A lone aspartate sits among the largely hydrophobic side chains of this site on ClpS, the ATP-dependent Clp protease adapter protein. The binder is a helical miniprotein of 87 residues. All structures and outcomes here are computed predictions, and none has been checked by experiment.

Target sequence: MPQNKKSQKSDSGMGVDLLDKEKSKNKIQKPSKYQVIYYNDDFTPMDLVTISLCHFFHHSVEKATKITLDIHEKEKGIAGGPYSKEIADTKTLKVVQFFRRAGFPLLAKAEKVE

Starting binder: GEEDEEDDEAEKEFFDAMEEAIEEFEERLEKRGHLSKKEKKRKFKEFVEDLIEFFRKFLPGRKKGKRFGAEDIKEAFEEFLEKVLKQ

Folding the sequences together gives this model.
């Protein structure tokens, strides 16, 4: 019985280099790295965003201010990272809880770093 | 430099004060077992409103029209802590 890892008739053949060596990937992949992203909204005060970046991610006020402006201008920005998935998830949860307790809808997510 | 070193020191004091205020308030709020979850949330909202106002008044580099030295920030921080930690 042929192994299931044999490359079936590959649809494109583009992955030949990957196929001849990486298709039998039993290797443990490197742990994915994650970053915490803040998303802009119209209700959360920019100064509170800056405060949270200092508090949760230990940025200087100057750096936190720049990130805050970036979020405002680009609709989102990197609050911190890279982290393991567990650390990024924990920080994201703490951030969201902080803003919700304060009455603001700021969205934060842990997102994979490419 | 001109006043870059004084601005750095004031910024560091402000940052330290802000971190201390957040940590101490959260710690005290957790320890007040007689408060319901709703009351804790309300107090946290009030704390955040005060923190934002404090930040706006004393943010280093934003007070160009009004000078706040390290001593002014220290006094304001002590008043802020007293208000938020009174209960």

Q: Binder E19, in helix 1, packs on target H55. In helix 2, K41 grazes target R100 and R101, K45 rests on A102, and I52 on P45 and L48. Do E19→K, K41→E, K45→W and I52→H together strengthen binding?

A: No, predicted binding is far weaker, with no reliable pose. A polar histidine may suit the nonpolar P45 and L48 poorly, but no replacement can be singled out. The starting design stays.

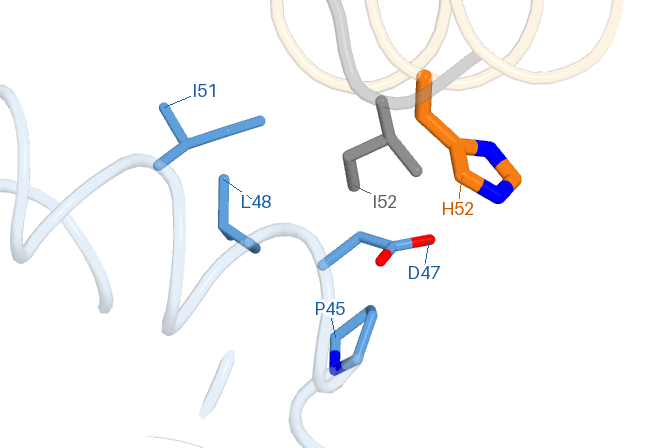
I52→H on the earlier pose, with the old side chain gray, the new one orange, and target P45, D47, L48 and I51 blue. Here and below, any dashes link polar atoms that lie close in one sampled model; the discussion ignores those that don't recur across predictions.

Q: Binder F55, in helix 2, lies against target D47, T50 and I51. Does F55→I strengthen or weaken the complex?

A: It weakens the modelled complex, leaving the pose uncertain. Isoleucine is still hydrophobic, but probably cannot cover the surface that the broad ring does.

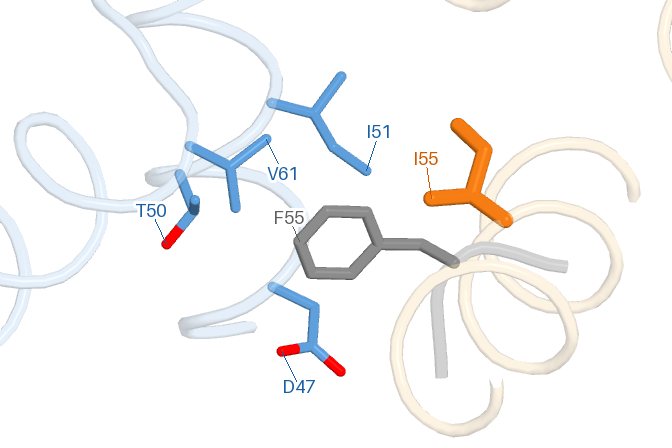
F55→I beside target D47, T50, I51 and V61.

Q: Binder K41 only brushes target R100 and R101. Might the K41→Q variant be expected to bind more poorly?

A: No; it is predicted to bind better, and becomes the best design so far. Q41 hydrogen-bonds to the backbone of target R100, and binder F55 gains contact with target V61. A neutral amide plausibly sits beside two arginines more comfortably than a positive charge.

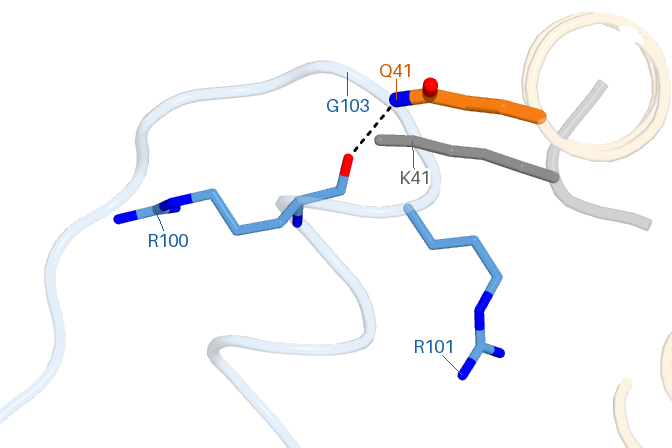
K41→Q beside target R100, R101 and G103.

Q: Binder E11, in helix 1, packs on target V61 and hydrogen-bonds to its backbone. What does E11→L do to target engagement?

A: Engagement is predicted to weaken. Leucine keeps the packing but cannot make the hydrogen bond, the likely cost. Binder L51 also loses contact with target I51.

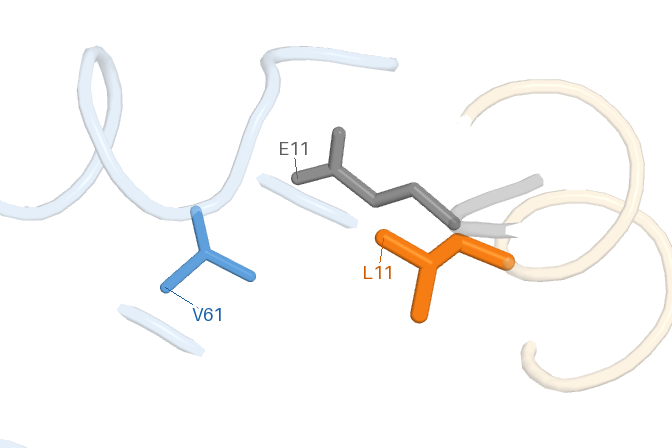
E11→L beside target V61, with the old binder laid onto the new pose.

Q: Is E11→P, at the same contact with target V61, a favourable change?

A: No, the prediction is unfavourable. Proline makes no lasting target contact and may also disturb helix 1.

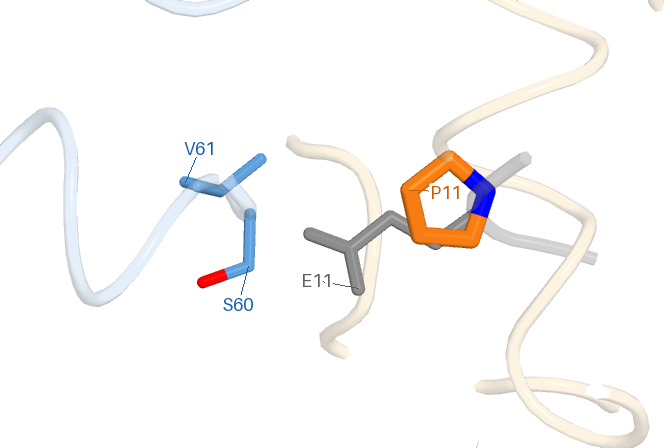
E11→P beside target S60 and V61.

Q: Binder F15, in helix 1, touches target C54 and V61. In helix 2, K45 touches target A102, L51 touches I51, and I52 touches P45 and L48. Do F15→V, K45→F, L51→Y and I52→E strengthen binding?

A: No, computed binding is far weaker, without a dependable pose. Losing a ring, crowding target I51 or placing a charge against nonpolar residues could each contribute.

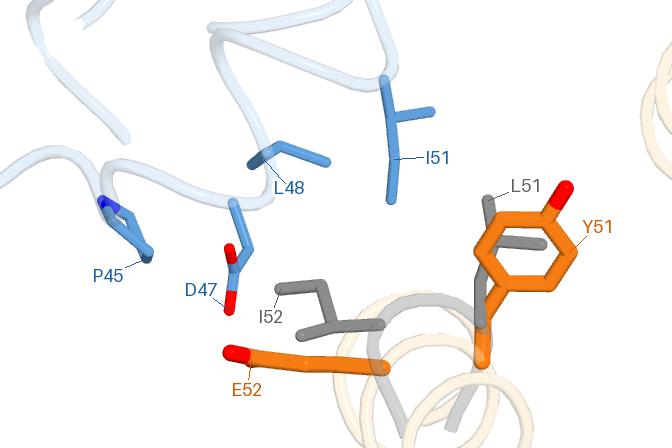
I52→E and L51→Y on the earlier pose, near target P45, D47, L48 and I51.

Q: Binder E11 bonds to target V61, E19 and I22 in helix 1 lean on H55, and I52 meets P45 and L48. Do E11→L, E19→Q, I22→Y and I52→D strengthen or weaken the complex?

A: They greatly weaken it in the model, and no convincing pose emerges. E11→L is already unfavourable alone, and aspartate at 52 may add the cost of burying a charge.

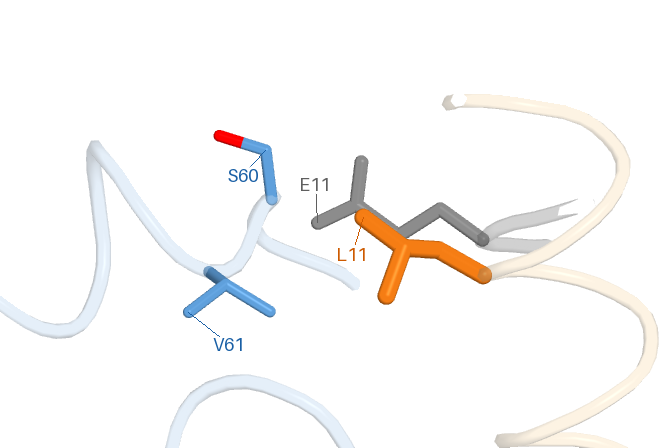
E11→L on the earlier pose, beside target S60 and V61.

Q: Binder I22 touches target H55, K45 touches A102, and R56, in helix 2, packs and forms a salt bridge with D47. Binder K83, in helix 3, has no steady target contact. Might a variant with I22→L, K45→R, R56→L and K83→E bind more poorly?

A: Yes, much poorer binding is expected, and the pose is unresolved. Leucine cannot form the salt bridge, a plausible cause that this variant does not isolate.

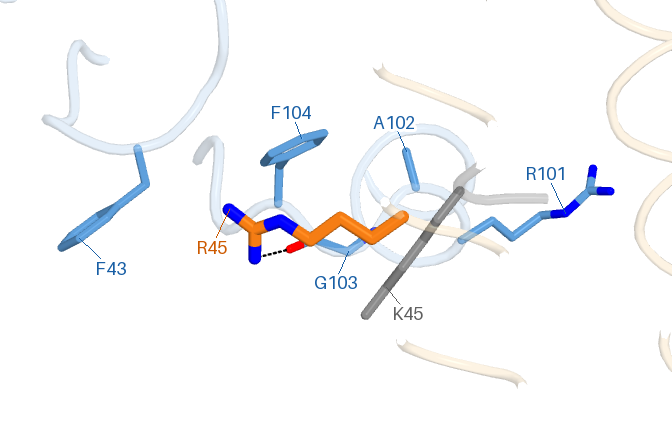
K45→R near target R101, A102, G103 and F104.

Q: Binder F55 now packs on target T50, I51 and V61. What follows from F55→P?

A: Engagement is predicted to be far weaker, with no trustworthy pose. Proline removes the ring and lacks the backbone NH that a helix uses, so packing and helix shape may both suffer.

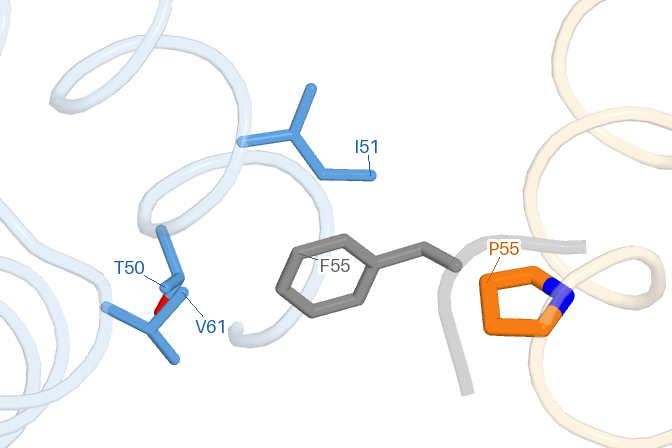
F55→P on the earlier pose, beside target T50, I51 and V61.

Q: Binder K45 rests on target A102. Is K45→D favourable for binding?

A: No, it is predicted to be strongly unfavourable, and the binder finds no clear placement. Aspartate lacks lysine's long nonpolar stem, and its charge may be repelled by backbone carbonyls around A102.

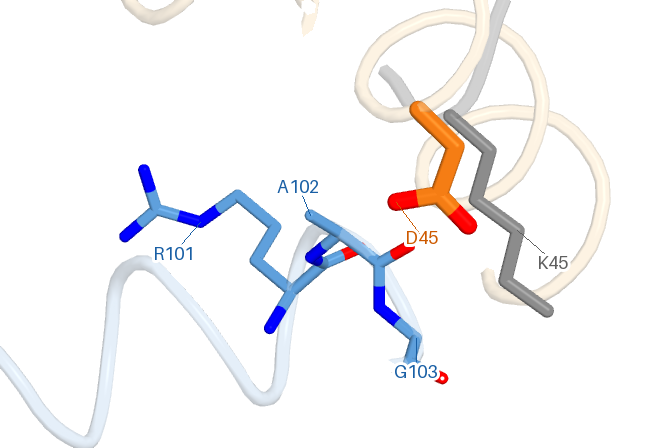
K45→D on the earlier pose, beside target R101, A102 and G103.

Q: Binder I52 packs on target P45 and L48. Does I52→V strengthen binding?

A: No, predicted binding gets weaker. Valine keeps L48 but misses P45, and binder F55 loses target V61. Isoleucine's extra carbon seems necessary to span this patch.

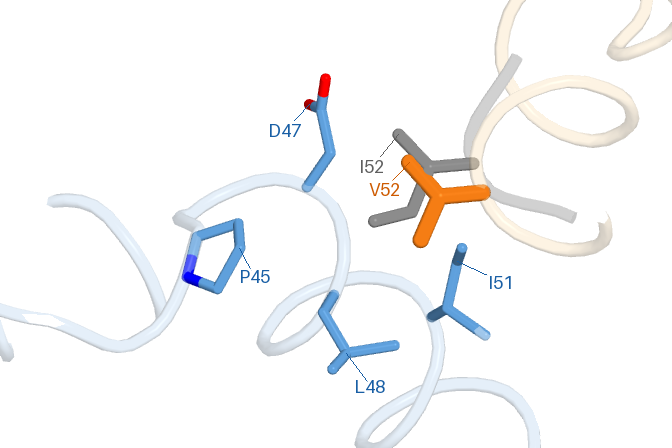
I52→V beside target P45, D47, L48 and I51.

Q: Binder Q41 hydrogen-bonds to the backbone of target R100. Does Q41→R strengthen or weaken the complex?

A: It weakens the computed complex. Like the original lysine, arginine only skims R100 and R101, and binder E11 stops packing on target V61. The lost hydrogen bond and repulsion between like charges probably explain it.

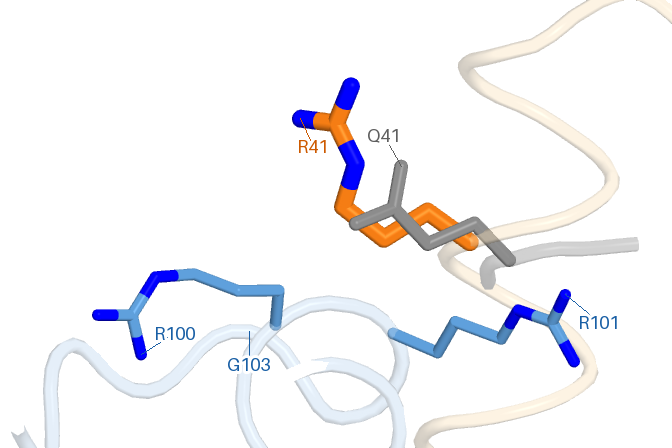
Q41→R beside target R100, R101 and G103.

Q: Binder G1, in a loop, has no steady target contact. M18, in helix 1, touches target I51, while K45 and L59, in helix 2, touch A102 and V61 respectively. Might a variant with G1→S, M18→L, K45→R and L59→M bind more poorly?

A: No; better binding is predicted, and it becomes the best design so far. S1 stays free of the target, while L18 and M59 keep the old contacts. R45 packs on A102 and F104 and hydrogen-bonds to the A102 backbone. That may help, but arginine is never tried alone here and also appears in an earlier, much poorer variant.

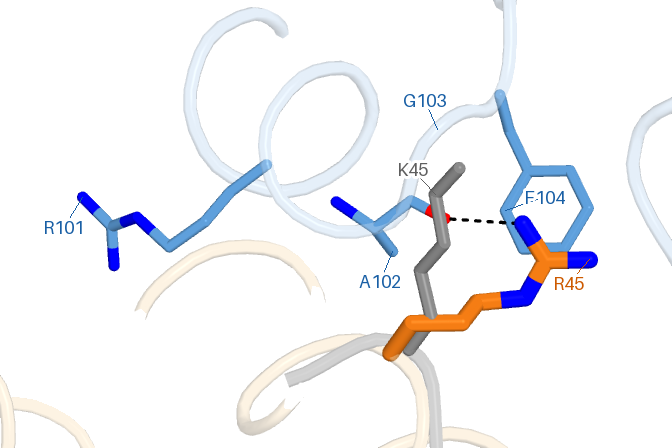
K45→R beside target R101, A102, G103 and F104.

Q: Binder R56 forms a salt bridge with target D47. What does R56→L alone do to engagement?

A: Predicted engagement falls sharply, and no pose is secure. The charge pair appears to be an anchor, and its loss could account for the earlier result with R56→L.

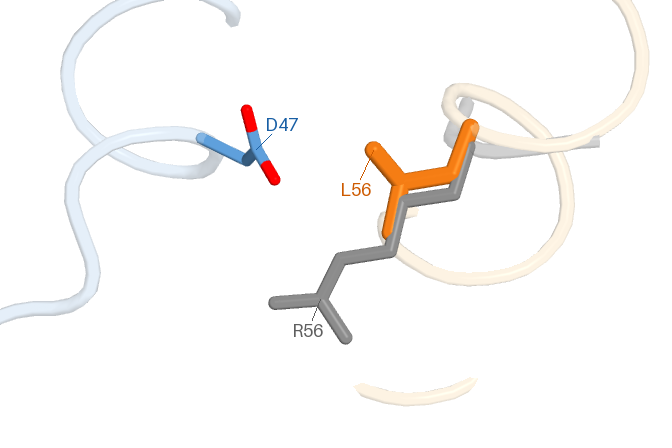
R56→L beside target D47.

Q: Binder L51 packs on target I51. Is L51→V a favourable change?

A: Yes, highly favourable in the prediction, giving a new best design so far. Valine hardly reaches I51, but binder F15 gains target I51 and H55, and E19 gains H55, while F55 loses D47. The smaller side chain may let helix 1 settle closer to the target.

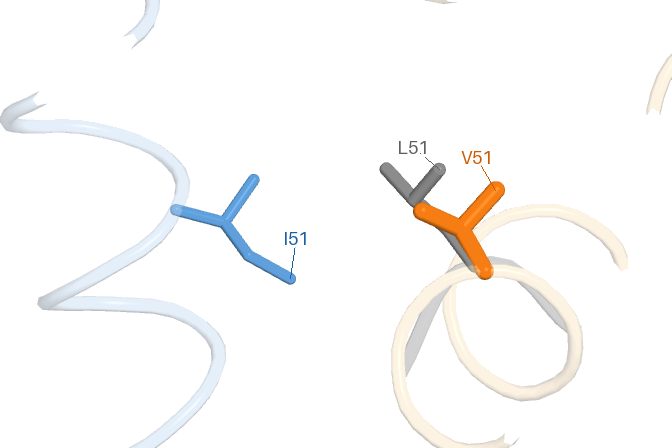
L51→V beside target I51.

Q: Binder K43, in helix 2, makes no steady target contact. Does K43→V strengthen binding?

A: No, predicted binding is far weaker. Valine makes no steady contact either, so the interface offers no explanation, though its low helix propensity might matter.

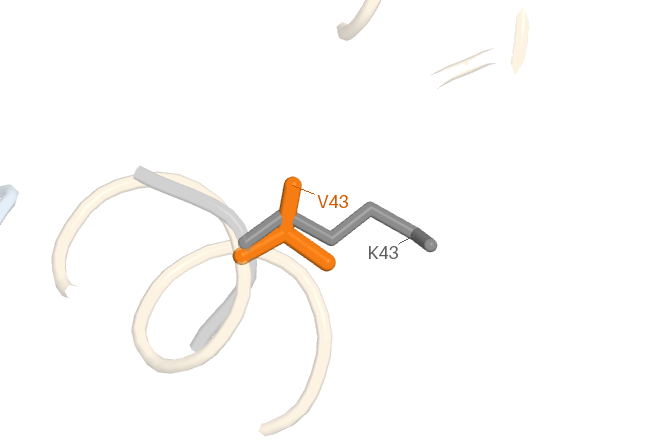
K43→V, with no target residue near enough to draw.

The best design overall carries G1→S, M18→L, K41→Q, K45→R, L51→V and L59→M. It is predicted to bind far better than the start, with a confidently modelled interface.

Final binder: SEEDEEDDEAEKEFFDALEEAIEEFEERLEKRGHLSKKEKQRKFREFVEDVIEFFRKFMPGRKKGKRFGAEDIKEAFEEFLEKVLKQ

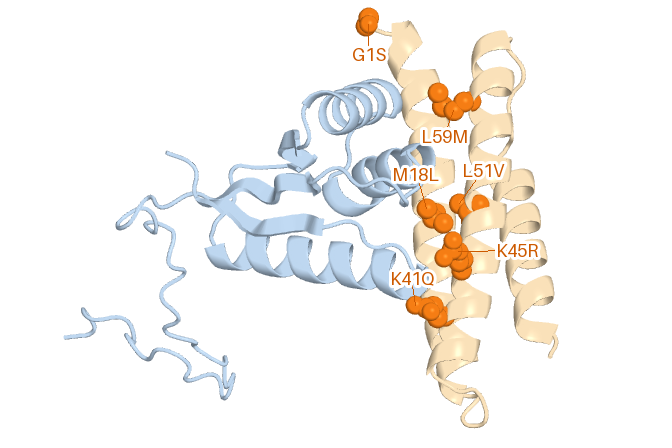
The final complex, with the target pale blue, the binder pale orange, and side chains that differ from the start as orange spheres.

The predictions favor a hydrophobic centre with well-matched sizes. Binder F55 covers target T50, I51 and V61, I52 spans P45 and L48, and valine at 51 beats leucine. Binder F15 lies on target I51, C54 and H55, while F44 and V48, never varied, meet A102 and nearby residues.

Around that centre, they favor specific polar partners: binder R56 for target D47, E11 for the V61 backbone, and neutral Q41 for the R100 backbone. A long basic side chain at 45 suits target A102, and binder E26 pairs with target R101 in the final model. They disfavor shrinking 52 or 55, proline at 11 or 55, positive charge at 41, aspartate at 45, leucine at 11 or 56, and valine at 43, even though that position makes no steady contact with the target.